Scientist: Which surface of the target, a DUF2513 domain-containing protein, does this nanobody cover?

The target is: MELKYELIRQVLLVVESKKDLRNFLDLEDIYVDIDSDRYSKDDVAYTLLKSRDAGLIDAQPIKGTELSSFMIGHLTFTGHEFLNSVADDTVWEETKSKASKLKSVTLPVLQQLAVSIMNKQLGLE

The starting binder is: EVQLVESGGGLVQAGGSLRLSCVASGIDIDNRRMAWYRQPPGNERDWVATIFKRLKTYADSVKGRFTVSRDNAKNTLYLQMNSLEPEDTATYYCWDNRNKIWGQGTLVTVSS

Modelled complex:
């Protein structure tokens, strides 16, 4: 199953917008607010797993159930930094353009690339 | 009951600008994934732009010319259309992703 870059941005934004301090989210809470005509629940689940593995969100799959079951917590500090960078469409389009020129780009590499592009646009390089 | 009402369409010369509005009732657009679609005469509806919170995305054909925005106090979604081309002639529809609801549409005609 491939990691879908556009879905990363959508999933993180939904988590940021819906997560409060007291309540966990589940997969359905995310799925109802993404582009469900283009992405399946399995796409969202995979994106959540990879985002967790990259340290962008606190999320735990629920053992003994189908893959579509999660306990979803907050964005991490790193997750907020990534989302803030790629919420700017100019940064995001350049990030995707540079990533598409590589054979394989992991989510941590994509994250570092997005931050680098944002720093360049702010004149820090 | 959810209702979306588009306005602001009309006849405009190529190179001109229009601003479309979509007034929503029965929902709070601040917490919704909202979109603009268009249907050229005799064709299928095509996606134009989407907004959710601070995230805005555009179809390649309108990127750089169109801007989607919203005014939460007025519960209104906007589409600013600049540098209009005859190919932009269509009925424009507002879309609420969660409820799968369309507005009635507003016609934009771009003359050469």
């Amino acid at each position: 199953m491939e990691l879908k870059y556009e879905l990363i941005r959508q999933v993180l934004l939904v988590v940021e917008s819906k997560k409060d301090l007291r309540n966990f989210l589940d997969l359905e809470d995310i799925y109802v607010d993404i582009d469900s005509d283009r992405y399946s629940k399995d796409d969202v689940a995979y994106t959540l797993l990879k985002s967790r593995d990259a340290g962008l969100i606190d999320a735990q799959p629920i053992k003994g159930t189908e893959l579509s079951s999660f306990m979803i917590g907050h964005l991490t500090f790193t997750g907020h930094e990534f989302l803030n960078s790629v919420a700017d469409d100019t940064v995001w389009e350049e990030t995707k353009s540079k990533a598409s020129k590589l054979k394989s780009v992991t989510l941590p590499v994509l994250q570092q690339l997005a931050v680098s592009i944002m720093n360049k646009q702010l004149g820090l390089e | 009951e959810v209702q979306l009402v588009e306005s602001g369409g009309g006849l405009v010369q190529a190179g001109g600008s229009l601003r479309l509005s979509c007034v929503a009732s029965g929902i709070d657009i601040d917490n919704r994934r909202m979109a603009w679609y268009r249907q050229p005469p005799g064709n299928e509806r095509d996606w134009v732009a989407t907004i959710f919170k601070r995230l805005k995305t555009y179809a390649d054909s309108v990127k750089g010319r169109f801007t989607v925005s919203r005014d939460n106090a007025k519960n209104t979604l906007y589409l600013q259309m600049n540098s209009l081309e005859p190919e932009d002639t269509a009925t424009y529809y507002c879309w609420d992703n969660r409820n799968k609801i369309w507005g009635q549409g507003t016609l934009v005609t771009v003359s050469s």

Colleague: It covers a helical face, where target L13 and V14 lie among polar residues, and an acidic loop around target D35. Numbering is sequential along each chain, with no antibody scheme. All structures and binding effects here are computed predictions, not measurements.

Scientist: Binder N97, in CDR3, hydrogen-bonds to the backbone of target I34. Is binding lost with N97I?

Colleague: Predicted binding declines, and the mutant has no reliable pose. Isoleucine cannot make that side-chain bond and may be too bulky here.

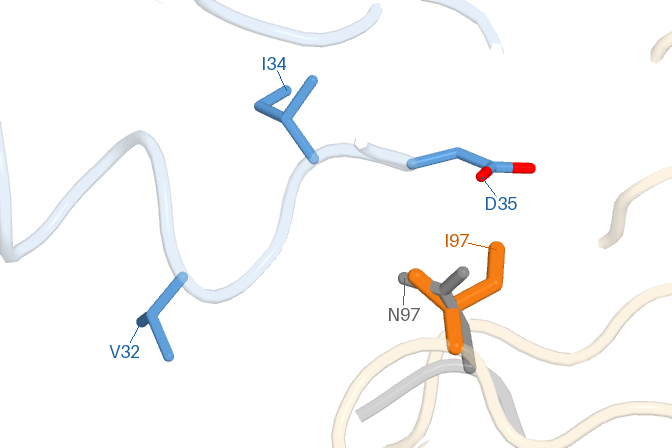
N97I beside target V32, I34 and D35, with the old side chain gray, the new one orange and target residues blue. Each close-up shows one of several predicted models, with close polar atoms joined by dashes; the text follows the consensus of the predictions, so the two can differ.

Scientist: Binder R54, in CDR2, forms a salt bridge with target E16, hydrogen-bonds to N84 and rests against A87. What does R54Y do to affinity?

Colleague: It reduces predicted affinity and leaves the binder's placement uncertain. Losing the salt bridge is a likely cause.

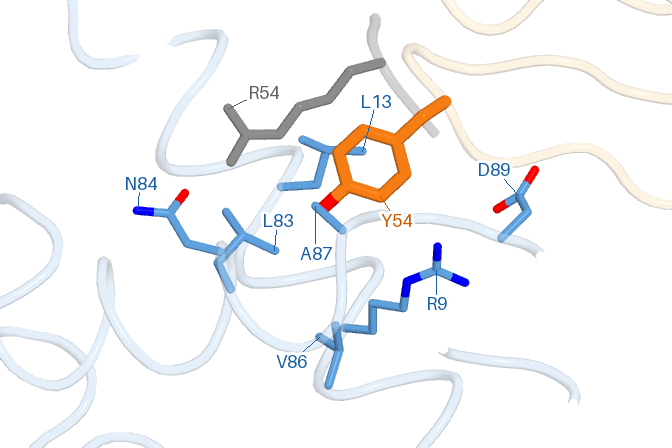
R54Y among target L13, N84 and A87.

Scientist: What would you expect from R54F, at those same contacts?

Colleague: Probably weaker binding, again without a dependable pose. Phenylalanine offers neither charge nor hydrogen bonding, and a ring apparently cannot compensate. The starting sequence remains the working design.

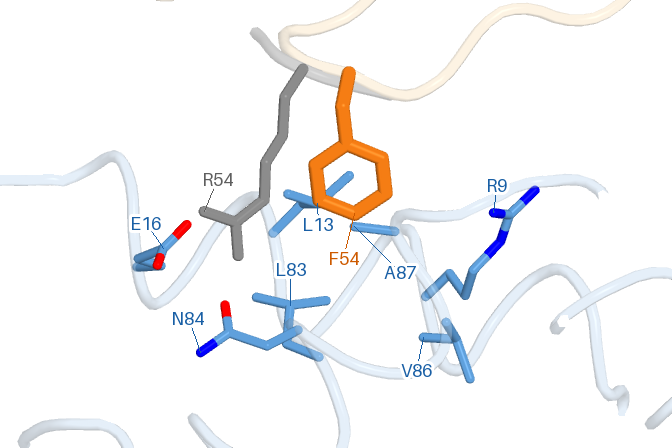
R54F among target L13, E16, N84 and A87.

Scientist: In CDR2, binder L55 lies against target R9 and L13, while binder K56 grazes target D89. True or false: L55V+K56T changes binding very little.

Colleague: False; predicted binding improves, and this becomes the working design. Binder V55 keeps leucine's partners and adds target A87, binder T56 brushes target R9 and D89, and binder R33 gains a hydrogen bond to target Q10. Shorter side chains may let the loop settle closer, though neither substitution can be credited alone.

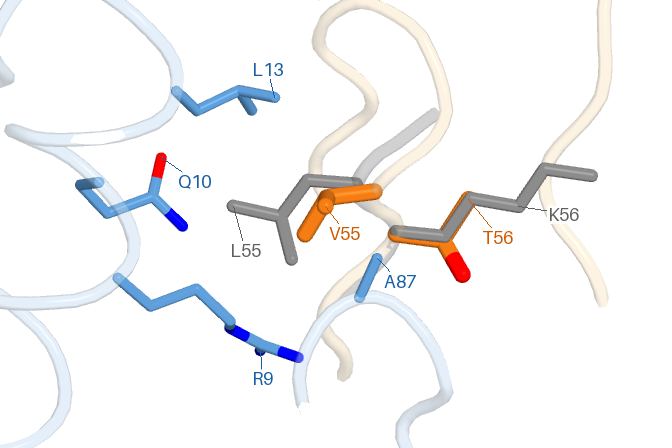
L55V+K56T with target R9, Q10, L13 and A87.

Scientist: Binder R33, in CDR1, now hydrogen-bonds to target Q10 and the backbone of target D33. Does binding suffer with R33K?

Colleague: Yes, it is predicted to decline, and no trustworthy pose emerges. Lysine keeps the positive charge, so charge alone seems not to be what this site favors.

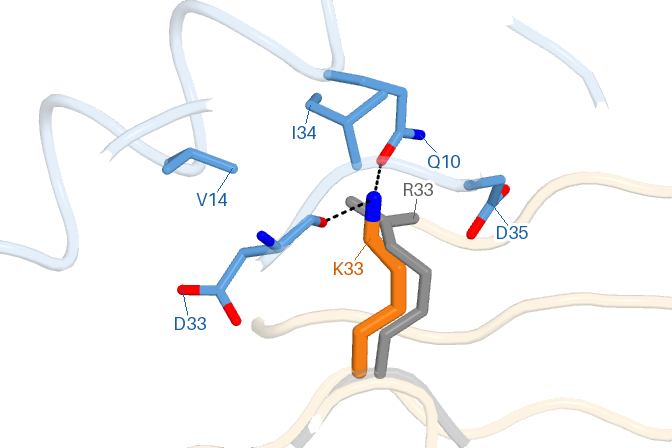
R33K near target Q10, V14 and D33.

Scientist: In the working design, binder N97 only skims target V32 through D35. What does N97V do to affinity?

Colleague: It raises predicted affinity and is carried forward. Valine sits against target D35. Elsewhere, binder R33 presses on target Q10, binder Y37 hydrogen-bonds to target D35, and binder T57 meets target E6. Valine may fit where the larger isoleucine does not, although that mutant has a different CDR2.

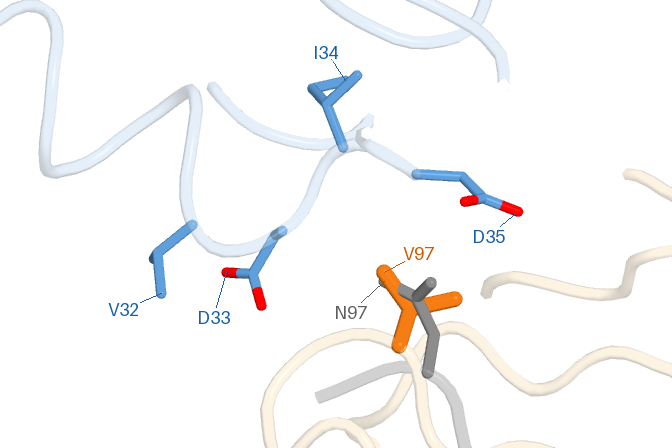
N97V alongside target V32, D33, I34 and D35.

Scientist: R33G+V97T replaces the binder side chains touching target Q10, D33 and D35. What would you expect it to do, if anything?

Colleague: Probably nothing much to binding, so the working design stays. Binder G33 makes no lasting contact, binder T97 lies against target I34 and D35, and binder T57 gains hydrogen bonds to target E6 and Q10. Those gains may offset the missing arginine.

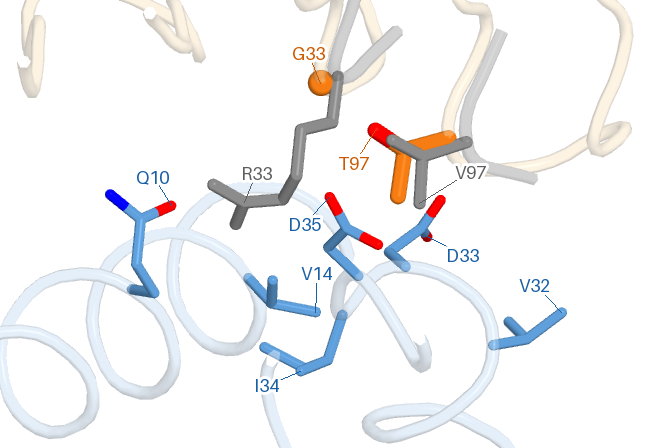
R33G+V97T with target Q10, D33, I34 and D35.

Scientist: Binder F52, in CDR2, covers target L13 and V14. True or false: F52E makes little difference.

Colleague: False; predicted binding deteriorates sharply, with no credible pose. Putting a charge against those hydrophobic side chains probably costs hydration without providing a partner.

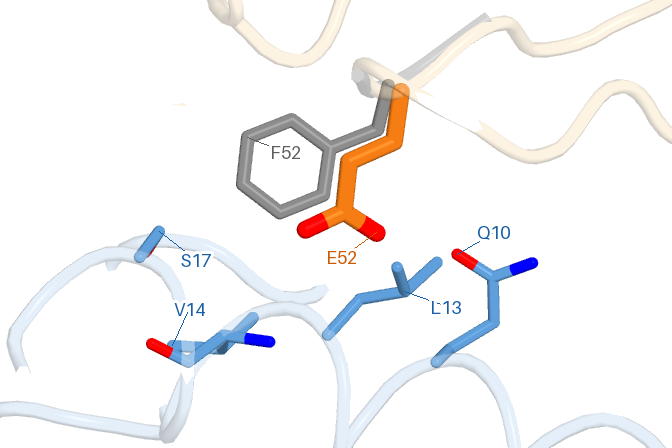
F52E laid onto the earlier design's pose, near target L13 and V14.

Scientist: Binder R54 still contacts target E16, N84 and A87. Binder R98, in CDR3, pairs with target D33, touches V32 and sits near the like-charged K18. Is binding lost with R54A+R98K?

Colleague: Predicted binding falls steeply, and the complex cannot be placed with confidence. Alanine cannot make the polar contacts at 54, a plausible cause, but lysine's share cannot be separated out.

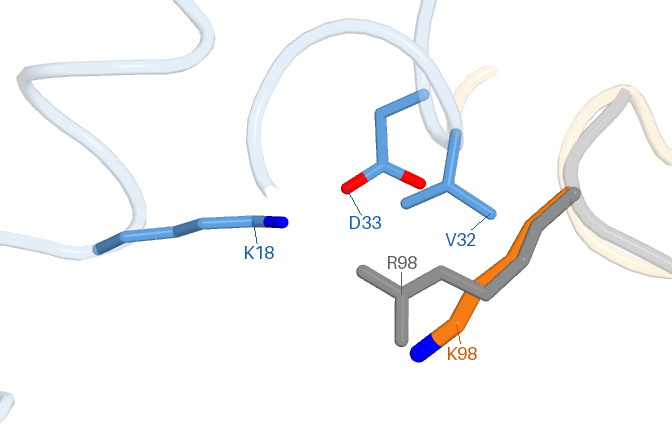
R98K laid onto the earlier design's pose, near target K18, V32 and D33.

Scientist: Binder V97 rests on target D35. How does V97L affect affinity?

Colleague: It reduces predicted affinity. Leucine spreads across target D33, I34 and D35, but binder R33 loses its packing against target Q10. The extra bulk may nudge the binder out of position, so touching more need not help.

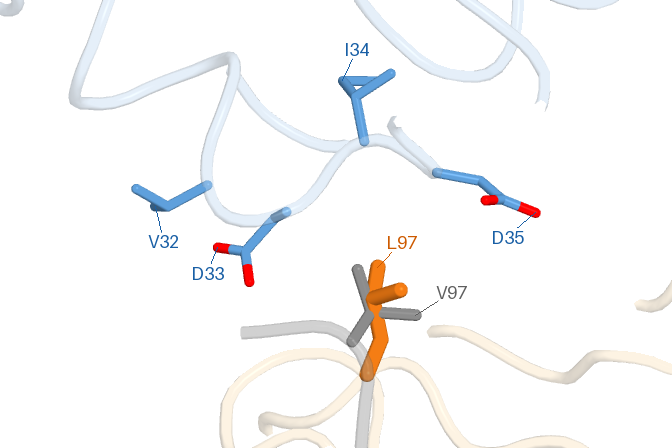
V97L beside target D33, I34 and D35.

Scientist: What would you expect from R54Q, facing target E16, N84 and A87?

Colleague: Probably much weaker binding, with no settled pose. Glutamine can hydrogen-bond but is shorter and neutral, which suggests that arginine's charge and reach matter.

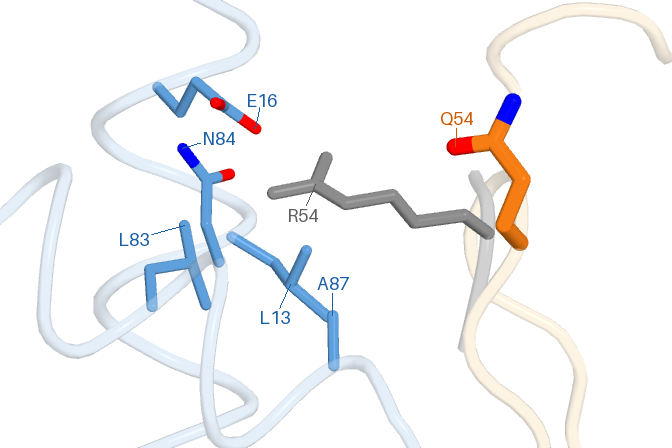
R54Q laid onto the earlier design's pose, near target E16, N84 and A87.

Scientist: True or false: F52G, at the contact with target L13 and V14, changes binding very little.

Colleague: False; computed binding deteriorates greatly, and the pose is uncertain. Glycine adds no charge, so losing the hydrophobic cover, perhaps with a loosened loop, seems enough.

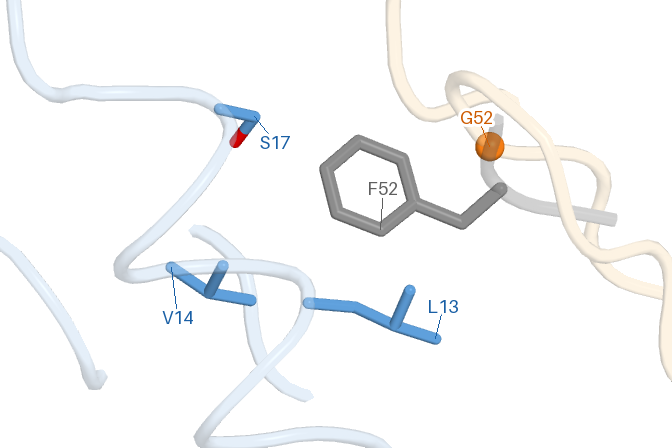
F52G opposite target L13, V14 and S17.

Scientist: Binder T57, in CDR2, leans on target E6. Is binding lost with T57D?

Colleague: No, predicted binding improves, and T57D joins the working design. Aspartate still touches target E6 and forms a salt bridge with target R38. That attraction apparently outweighs having two acids close together.

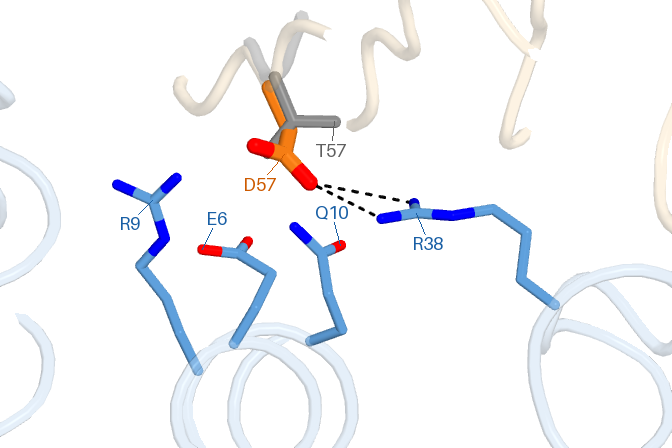
T57D among target E6, R9, Q10 and R38.

Scientist: Binder R33 hydrogen-bonds to target Q10 and D33, and binder V97 now contacts target I34 and D35. What does R33N+V97K do to affinity?

Colleague: It greatly reduces predicted affinity. Binder N33 bonds to both of arginine's partners, binder K97 forms a salt bridge with target D35, and binder Y37, F52 and K53 gain contacts. However, binder K63 loses its salt bridge to target E93, and binder K100 its hydrogen bond to target S36. The binder may shift, but these contacts do not explain so large a drop.

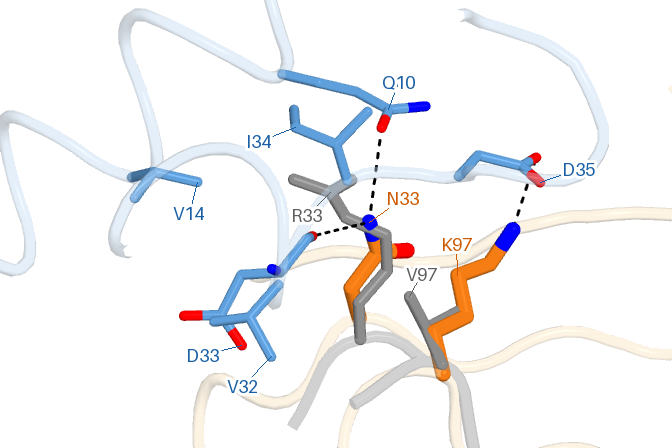
R33N+V97K with target Q10, D33, I34 and D35.

Scientist: What would you expect from R33E, where the binder's arginine meets target Q10 and D33?

Colleague: Probably far weaker binding, and no convincing pose appears. Glutamate cannot donate those hydrogen bonds and may be repelled by target D33 and D35.

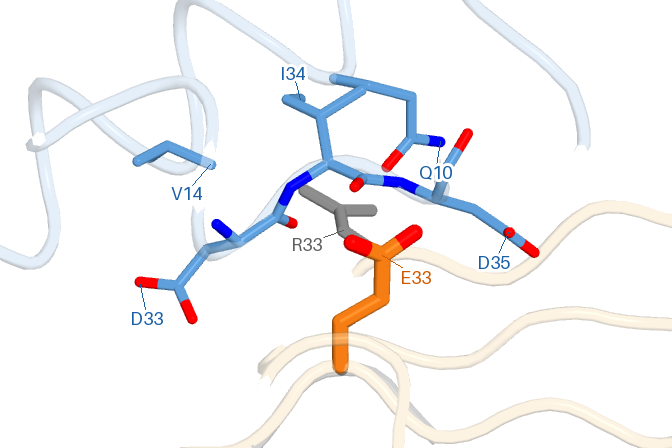
R33E laid onto the earlier design's pose, near target Q10, D33 and D35.

Scientist: Binder D57 touches target E6 and pairs with target R38. True or false: D57H leaves binding much the same.

Colleague: False; modelled binding deteriorates. Histidine keeps the contact with target E6 but loses the salt bridge, supporting the idea that an acid is useful here.

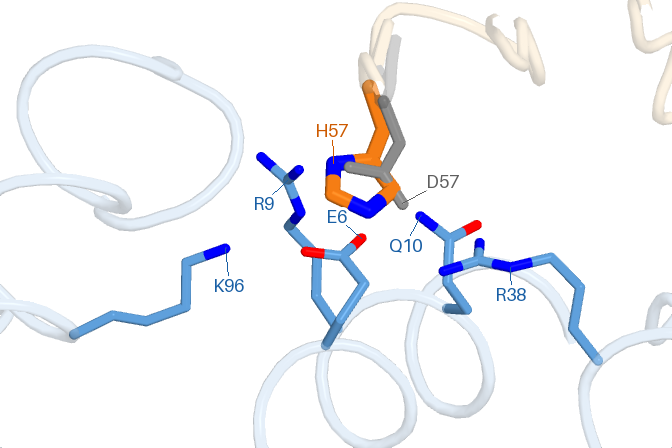
D57H among target E6, R9, Q10 and R38.

Scientist: Binder R33 still lies against target Q10, bonding to its side chain and backbone and to the backbone of target D33. Is binding lost with R33N alone?

Colleague: No, predicted binding improves, and the substitution is kept. Asparagine retains hydrogen bonds to target Q10 and the D33 backbone. Binder Y37 now touches target D37, binder T50 hydrogen-bonds to target R38, and binder K53 meets target L13. A shorter donor may allow a closer fit. The comparison also points to V97K as the harmful part of R33N+V97K, despite its salt bridge.

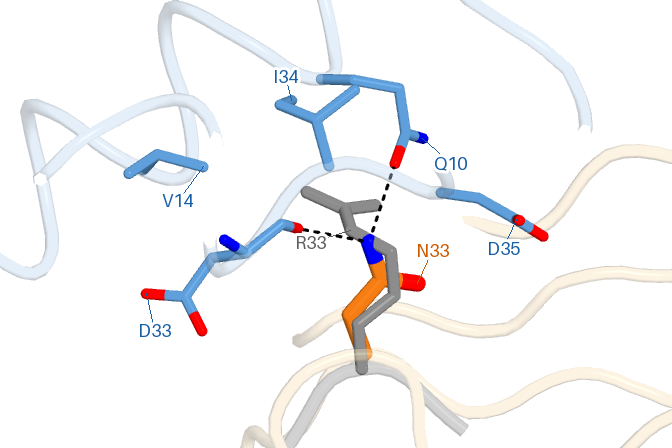
R33N near target Q10, V14 and D33.

Scientist: Which design comes out best overall?

Colleague: The one carrying R33N+L55V+K56T+T57D+N97V. Its predicted binding is far better than the starting binder's, and its interface is modelled with confidence.

Its sequence is: EVQLVESGGGLVQAGGSLRLSCVASGIDIDNRNMAWYRQPPGNERDWVATIFKRVTDYADSVKGRFTVSRDNAKNTLYLQMNSLEPEDTATYYCWDVRNKIWGQGTLVTVSS

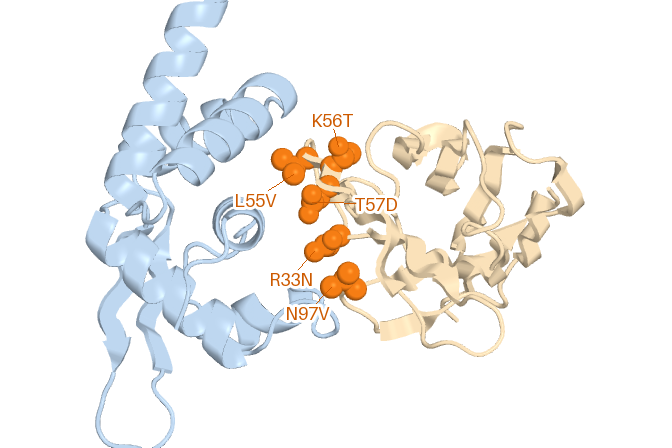
The whole final complex, with the target pale blue, the binder pale orange and side chains that differ from the start as orange spheres.

Scientist: So what does this target want from a binder?

Colleague: The predictions favor two CDR2 anchors: the hydrophobic F52 over target L13 and V14, and the long, positive R54 reaching target E16 and N84. Nearby, they favor the compact binder pair V55 and T56, and an acid at binder 57 facing target R38. Binder 33 does best with a short, neutral hydrogen-bonding side chain, and binder 97 with a small branched one against the target's acidic loop.

They argue against removing the binder's ring at 52 or arginine at 54, and against lysine or glutamate at 33, histidine in place of the acid at 57, and isoleucine, leucine or lysine at 97.